# Fitting an antibody to a helical surface of a Thermoprotei protein

A glutamate sits beside a cluster of leucine and isoleucine side chains, putting a negative charge at the edge of an oily patch. It marks the site studied here on a polymerase nucleotidyl transferase domain-containing protein from Thermoprotei. The binder is an antibody Fv. All structures and binding outcomes below are computed predictions, and none comes from an assay.

Target sequence: MSWEYLKRKWEERKEILKNARQYVKLIKEICVKKIDPDCRVILFGSIARGNYRIDSDIDVLIITDKAKSVWDKANIEVIIERELNIGDPFEFHIVNKNEYENWYKKFIDIYEEF

Starting design: VH: QVQLQESGPGLVKPSETLSLTCTVSGFNRKTDEIHWVRQAPGKGLEWLGVIDSIGSTTYNTPFTSRLTISVDTSKNQFSLKLSSVTAADTAVYYCARTYLYAFAHWGQGTLVTVSS VL: EIVLTQSPDFQSVTPKEKVTITCRASQSVLRFLHWYQQKPDQSPKLLIKHANILDSGIPSRFSGSGSGTDFTLTINSLEAEDAATYYCQQNGNYPYTFGQGTKLEIK

Computed backbone of the complex, before any changes:
């Protein structure tokens, strides 16, 4: 890979990180309209804390009772990624309500719900 | 099957208030916004403003003193009122609904002529 | 306010040829730029959202590219039915704005 290619990828990543909330709002719309009208979407991690770096992920928690199996979760992620043509730097955490209450809710500190 | 339909008077006198209604089927109260866009005859498209399902509005700067957009959620009806109209307000008025920020669904438009 | 400037304003094109329309934003809109087609006496029709995502049901001869300030709509092998006015539109910042339009006619 050329230095010009890596620099362009880095600038692109930087812009996505800076505007993470605009993308998360769109992810919420996809979830509500294409997956589950009762879904919840939460931004957490370094973006929500405000201390992210260029190599940070955008951690997005999606809570839906449509997510019953590993296959369901993989399919939900594919739907979102295809609708917005996105991937890196997003990291999706797709769980049902029980998994959220018993696990994620306890470990998430600063977050923003959409 | 999202559908939008504009309605209102086709003729309005100068200095009076233009009043239009947009009826929307399939409206999602959590995520949907309704935008108003107009087009003067032979001219381009001009964004007027937006309202969400809870009544929060944003207006294009030239219209902030004259434009009111409102919603009646019990009837899925959105209203536009433009006061103190002049001939420059003659246009086709559209309501539009977004998907992922893009205007994915438009009404058929309604012509409003401002004339004595 | 973000001004969108399209080029050209008008183009007369032979069927089957490739058509390129550009849209330049006065400041960055990231990828929050969309393209519409409008035929006489009709409502605008969404073609492309987010710079390069084809809307459902739009023919694959249409494509979009760009980010930031410079965007392109391409019609690869023009059909007679593509005669229309094309608009770019941004919603990166309020107020939302449209380009002035590009009218395509068939020779």
């Amino acid at each position: 890979m050329s230095w010009e290619y890596l620099k362009r990828k880095w600038e692109e990543r930087k812009e996505i990180l800076k505007n993470a909330r605009q993308y998360v709002k769109l992810i919420k719309e996809i979830c509500v309209k294409k997956i589950d009208p009762d879904c919840r979407v939460i931004l957490f991690g370094s973006i929500a804390r405000g201390n992210y770096r260029i190599d940070s992920d955008i951690d997005v928690l999606i809570i839906t009772d449509k997510a019953k199996s590993v296959w369901d979760k993989a399919n939900i992620e594919v739907i979102i990624e295809r609708e917005l043509n996105i991937g890196d730097p997003f990291e999706f955490h797709i769980v049902n309500k029980n998994e959220y209450e018993n696990w994620y809710k306890k470990f998430i500190d600063i977050y923003e719900e959409f | 099957q999202v559908q939008l339909q504009e309605s209102g008077p086709g003729l309005v006198k100068p200095s009076e208030t233009l009043s239009l209604t947009c009826t929307v089927s399939g409206f999602n109260r959590k995520t949907d916004e309704i935008h108003w866009v107009r087009q003067a005859p032979g001219k381009g498209l001009e964004w007027l403003g937006v309202i969400d399902s809870i009544g929060s509005t944003t207006y294009n700067t030239p219209f902030t003193s004259r434009l009111t957009i409102s919603v009646d959620t019990s009837k899925n009806q959105f209203s536009l009122k433009l006061s103190s109209v002049t001939a420059a307000d003659t246009a086709v008025y559209y309501c539009a609904r977004t998907y992922l920020y893009a205007f994915a669904h438009w009404g058929q438009g309604t012509l409003v002529t401002v004339s004595s | 306010e973000i001004v969108l400037t399209q080029s050209p304003d008008f183009q007369s094109v032979t069927p089957k040829e490739k058509v390129t329309i550009t849209c330049r934003a006065s400041q960055s809109v990231l990828r929050f730029l969309h393209w519409y087609q409008q035929k006489p006496d009709q409502s605008p029709k969404l073609l492309i959202k987010h710079a390069n995502i084809l809307d459902s049901g739009i023919p694959s001869r249409f494509s979009g590219s760009g980010s930031g300030t410079d965007f392109t709509l391409t019609i690869n092998s023009l059909e007679a039915e593509d005669a229309a006015t094309y608009y770019c539109q941004q919603n990166g910042n309020y107020p939302y704005t449209f380009g002035q339009g590009t009218k395509l006619e068939i020779k």

Binder residues carry H: for the heavy chain or L: for the light chain, and target residues have no prefix. Numbering runs sequentially along each chain. Each trial mutates the template, meaning the best design so far, and is compared with it.

## The heavy chain around E29 and V32

Q: Up, down or flat: predicted binding after H:L100I?

A: Down, by a large margin. In the template, H:L100 of CDR-H3 rests against L26, E29, I30 and L84, while its backbone hydrogen-bonds to E29. Isoleucine is just as oily but branches next to the backbone, which may spoil the fit. The variant cannot be placed reliably on the target, so its contacts are unknown. Leucine stays.

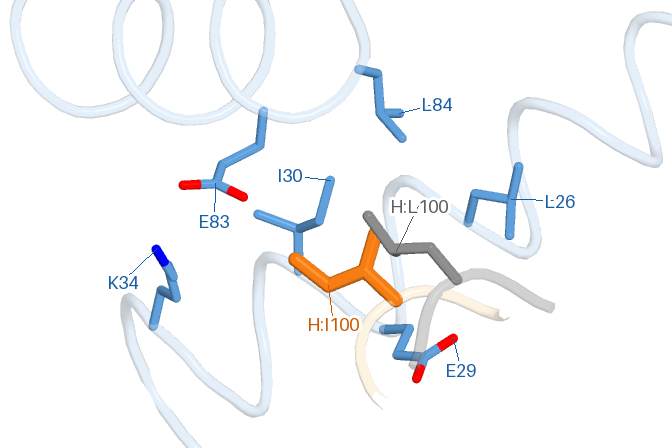
H:L100I near L26, E29, I30 and L84, with the old side chain in gray, the new one in orange and target residues in blue. Dashes in these pictures mark polar contacts in a single prediction; the discussion ignores those that don't recur across predictions.

Q: How would you characterise the impact of H:L100M on the bound state?

A: The bound state is predicted to be greatly destabilised, and the template is unchanged. Again no dependable pose emerges. Methionine is longer and more flexible than leucine, and may lack the forked tip needed to meet L26, I30 and L84 together. Hydrophobicity alone does not seem to be enough.

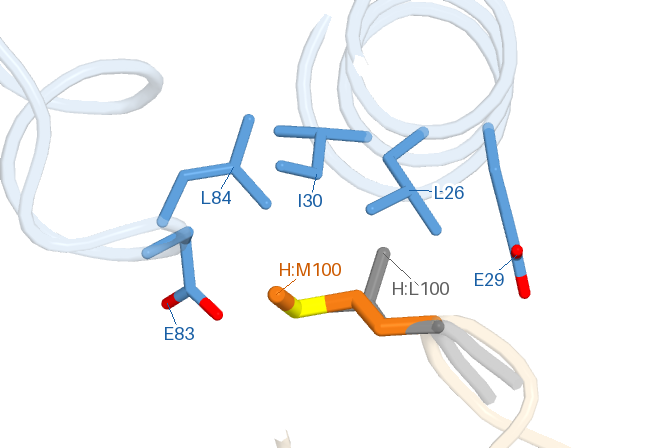
H:L100M among target residues L26, E29, I30, E83 and L84.

Q: Does H:T31L push the affinity up or down?

A: Far down, in the prediction, so the mutation is dropped. H:T31 of CDR-H1 lies against V32 on a target helix. Leucine reaches farther and might crowd that surface, but the variant's placement is too uncertain to confirm this.

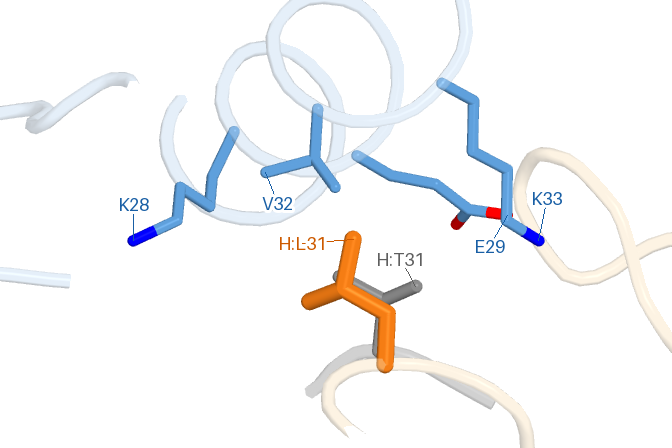
H:T31L beside target residues K28, E29, V32 and K33.

## The light-chain loops

Q: Compared with the template, does the L:G92F version have improved binding?

A: No, predicted binding is on a par. L:G92 of CDR-L3 only grazes Q22. Phenylalanine lays its ring against N19 and Q22, and its backbone hydrogen-bonds to Q22. The contacts do not explain why this brings no net gain. The template keeps glycine.

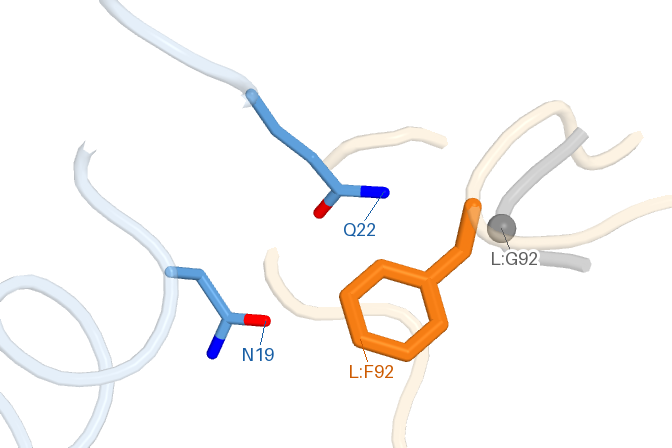
L:G92F with target residues N19 and Q22.

Q: Is L:R31N a neutral change as far as binding goes?

A: Yes, it is computed to be about neutral. Arginine at this CDR-L1 position brushes N85, and asparagine brushes Y23 instead. Neither engages the target closely, which probably makes the loss of length and charge cheap. The template stays as it is.

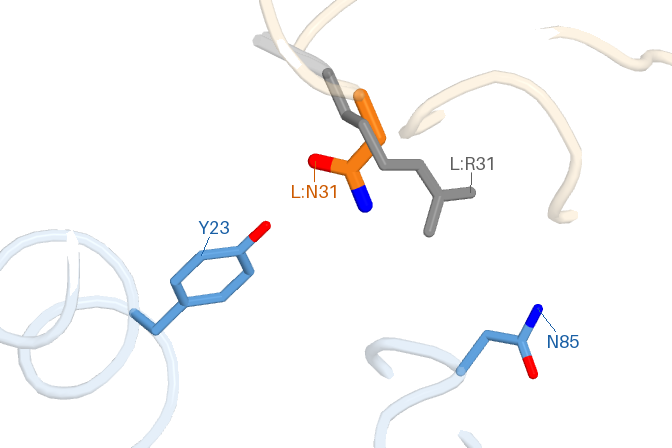
L:R31N with target residues Y23 and N85.

Q: Would the L:I53V variant bind more weakly than the template, or more strongly?

A: Probably neither, as the two are predicted to be roughly equal. L:I53 of CDR-L2 leans on L84 and N85. The shorter valine keeps L84 and lets go of N85, while H:Y99 gains packing against E83. Either N85 matters little here or the changes offset each other. Isoleucine is retained.

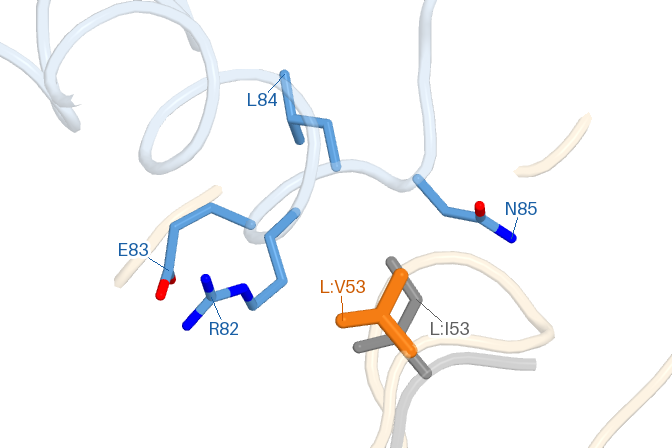
L:I53V next to target residues R82, E83, L84 and N85.

## The heavy chain along the helix from Q22 to K33

Q: Up, down or flat: predicted binding after H:T31V?

A: Up. Where threonine meets V32, valine fits against K28, E29 and V32, and elsewhere H:Y101 gains a hydrogen bond to the backbone of Q22. Valine keeps threonine's shape but trades the hydroxyl for a methyl, which plausibly suits V32 and the carbon stems of its charged neighbours. Given the leucine result, compactness seems to matter too. H:T31V enters the template.

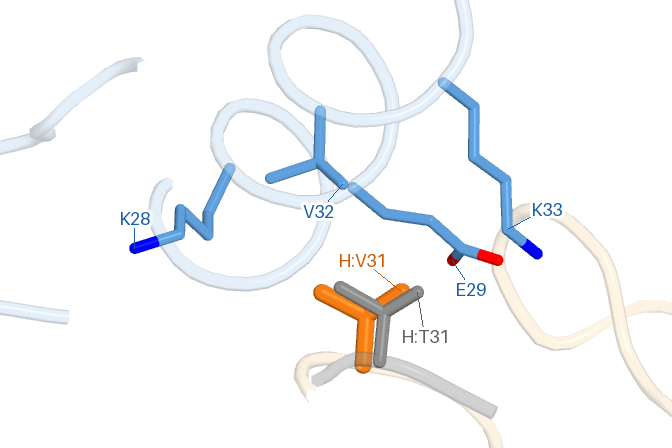
H:T31V alongside target residues K28, E29, V32 and K33.

Q: What does H:D32W do to the bound state?

A: The modelled bound state is severely destabilised. H:D32 of CDR-H1 forms a salt bridge with K33, although it also lies near the like charge of E29. Tryptophan removes the charge and adds a bulky ring, and no trustworthy pose is found. The lost bridge, the bulk or both could be responsible. Aspartate stays.

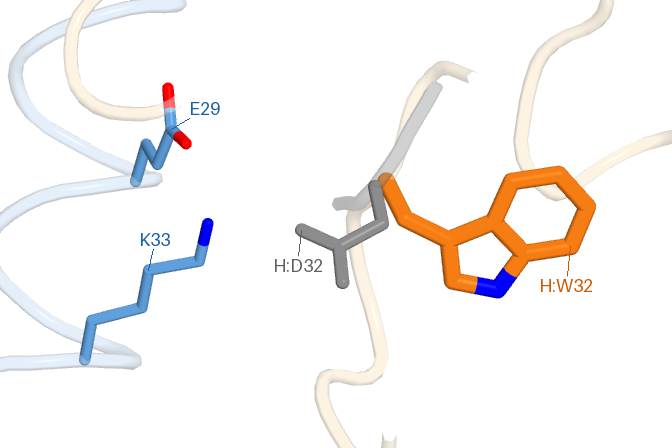
H:D32W laid onto the earlier design's pose, with target residues E29 and K33.

Q: In which direction, if either, does H:Y101G push the affinity?

A: Up, and the predicted gain is large. H:Y101 of CDR-H3 covers K25 and L26 and hydrogen-bonds to the backbone of Q22. Glycine hardly reaches L26, but the backbone of L:N91 now hydrogen-bonds to Q22. Removing the ring may let the neighbouring loops settle better, or glycine may allow an easier backbone shape. A side chain can evidently make contacts and still be a net cost. The template now carries H:T31V and H:Y101G.

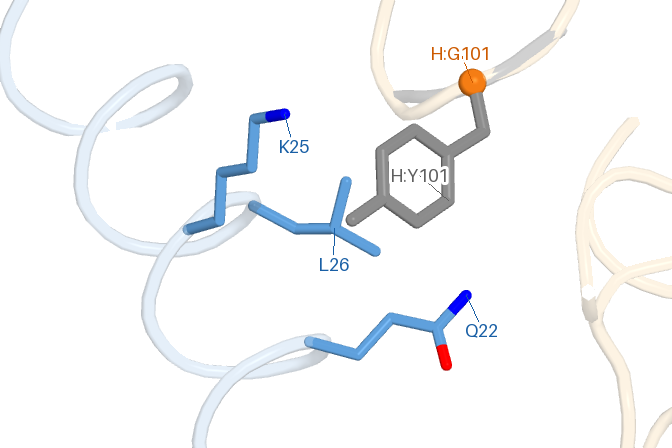
H:Y101G with target residues Q22, K25 and L26.

## CDR-L3 and CDR-H3

Q: Does the L:G92Y version improve on the template's binding?

A: No, predicted binding declines sharply. In this template the backbone of L:G92 hydrogen-bonds to Q22. With tyrosine the binder shifts, and L:Y92 instead lies against K33 and makes a backbone hydrogen bond to it. H:V31 leaves K28, H:L100 leaves L84, and the salt bridge from H:E33 to K25 breaks. Since phenylalanine is tolerated in the starting design, the hydroxyl is a possible cause, though the templates differ. The mutation is dropped.

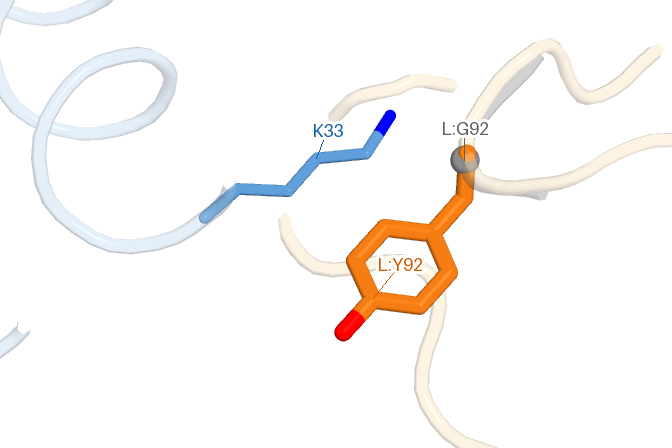
L:G92Y with target residue K33, the old binder laid onto the new pose.

Q: Is H:T98N neutral for binding?

A: No, it is predicted to be highly detrimental. Both threonine and asparagine at this CDR-H3 position only skim E29 and K33, so direct contacts do not explain the result. Elsewhere, L:H50 loses its packing against L84. Threonine may help hold the loop in shape, with effects that reach the light chain, and it stays in the template.

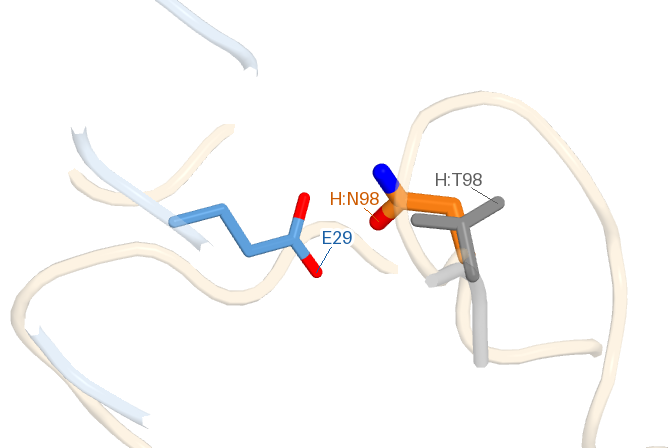
H:T98N near target residue E29.

Q: Would the H:Y99L variant be a weaker or a stronger binder than the template?

A: Much weaker, according to the prediction. H:Y99 of CDR-H3 spreads over E29, K33 and E83 and hydrogen-bonds to E83. Leucine has no hydroxyl for that bond and makes only glancing contact with E29 and K33. H:L100 also loses L26, and L:H50 and L:I53 lose L84. New packing of L:L30 against I16 and Y23 apparently cannot compensate. Tyrosine is kept.

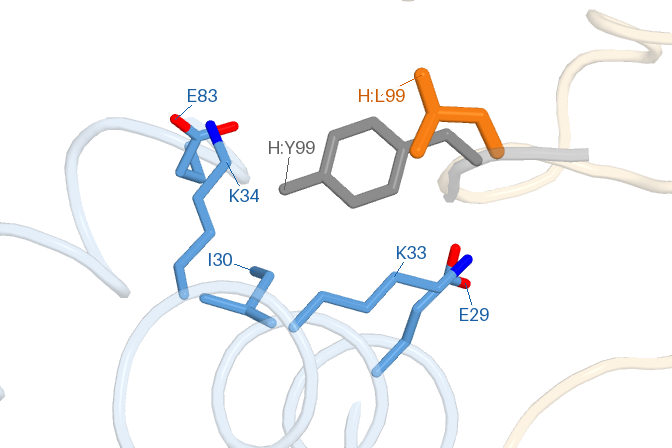
H:Y99L among target residues E29, I30, K33, K34 and E83.

Q: How does H:L100F affect the bound state?

A: It is computed to be strongly destabilised. Phenylalanine keeps the backbone hydrogen bond to E29 and still meets E29 and I30, but exchanges L26 and L84 for K33, K34 and E83. H:Y99 loses its packing on E29 and K33, and H:V31 loses K33, although L:L30 gains I16. The ring seems too large for leucine's niche and may displace its neighbours. Leucine remains.

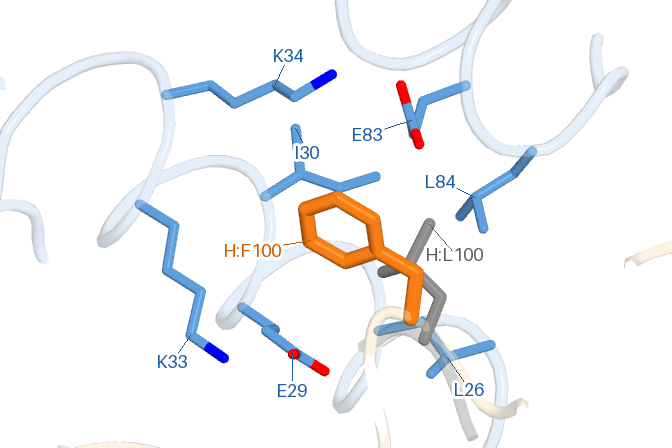
H:L100F with target residues L26, E29, I30, K33, K34, E83 and L84.

## The light chain around N19

Q: Against the present template, does the L:G92F version have improved binding?

A: Yes, predicted binding improves. Phenylalanine preserves glycine's backbone hydrogen bond to Q22 and adds packing against N19 and Q22, whose flat amide groups can suit an aromatic ring. The same mutation is neutral in the starting design, so its value depends on context. H:Y101G may have opened room around Q22, but H:T31V is present too and no trial separates their influence on this mutation. Tyrosine's poor result on this same template now points more firmly to its hydroxyl. L:G92F joins the template.

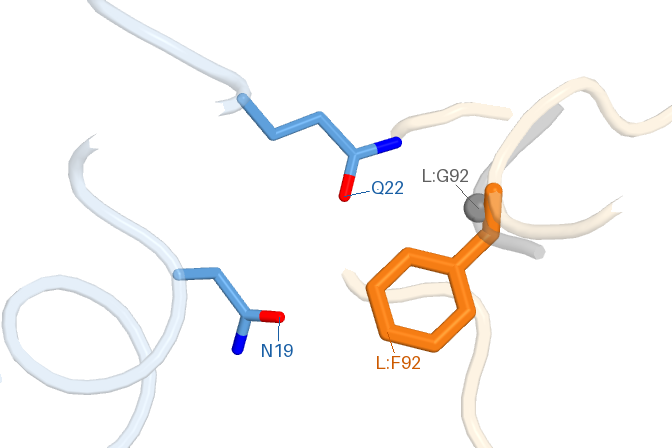
L:G92F beside target residues N19 and Q22.

Q: Is L:L30K a neutral change for binding?

A: No, it is predicted to be very detrimental, and it is not adopted. L:L30 of CDR-L1 sits against E15 and N19. Lysine could in principle pair with E15, but the variant yields no reliable pose. Leucine's packing may be worth more than an exposed charge pair that must compete with water.

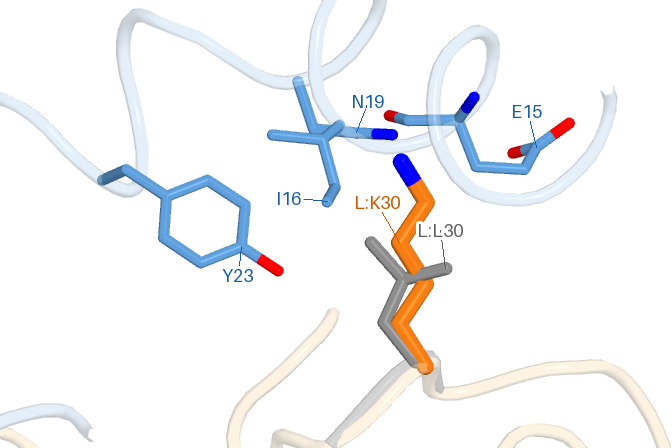
L:L30K laid onto the earlier design's pose, with target residues E15, I16, N19 and Y23.

## The whole interface

The best design combines H:T31V, H:Y101G and L:G92F. It is predicted to bind far better than the start, and its interface is modelled with confidence.

Final design: VH: QVQLQESGPGLVKPSETLSLTCTVSGFNRKVDEIHWVRQAPGKGLEWLGVIDSIGSTTYNTPFTSRLTISVDTSKNQFSLKLSSVTAADTAVYYCARTYLGAFAHWGQGTLVTVSS VL: EIVLTQSPDFQSVTPKEKVTITCRASQSVLRFLHWYQQKPDQSPKLLIKHANILDSGIPSRFSGSGSGTDFTLTINSLEAEDAATYYCQQNFNYPYTFGQGTKLEIK

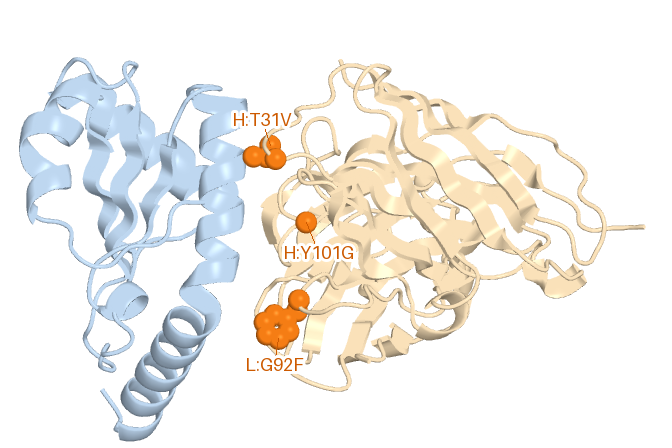
The final complex, with the target in pale blue, the binder in pale orange and the side chains that differ from the start as orange spheres.

The predictions favor a centre built on H:L100, with its side chain against L26, I30 and L84 and its backbone bonded to E29. Around it they favor tyrosine at H:99 to reach E83, threonine at H:98, glycine over tyrosine at H:101, and a compact, nonpolar valine at H:31. Salt bridges flank this centre in the model: H:D32 with K33, H:E33 with K25 and H:K30 with D38. Of these, only H:D32 is probed by mutation.

On the light chain, they favor leucine at L:30 and, with the heavy-chain mutations in place, phenylalanine at L:92. L:F32 covers Q22, Y23 and L26, and L:H50 meets L84, though neither is varied. L:31 tolerates asparagine and L:53 tolerates valine, at least in the starting design.

The predictions argue against reshaping H:L100, adding bulk at H:31 or H:32, and placing asparagine at H:98, leucine at H:99, lysine at L:30 or tyrosine at L:92. On this target they favor a close match of shape over extra size or hydrophobicity alone.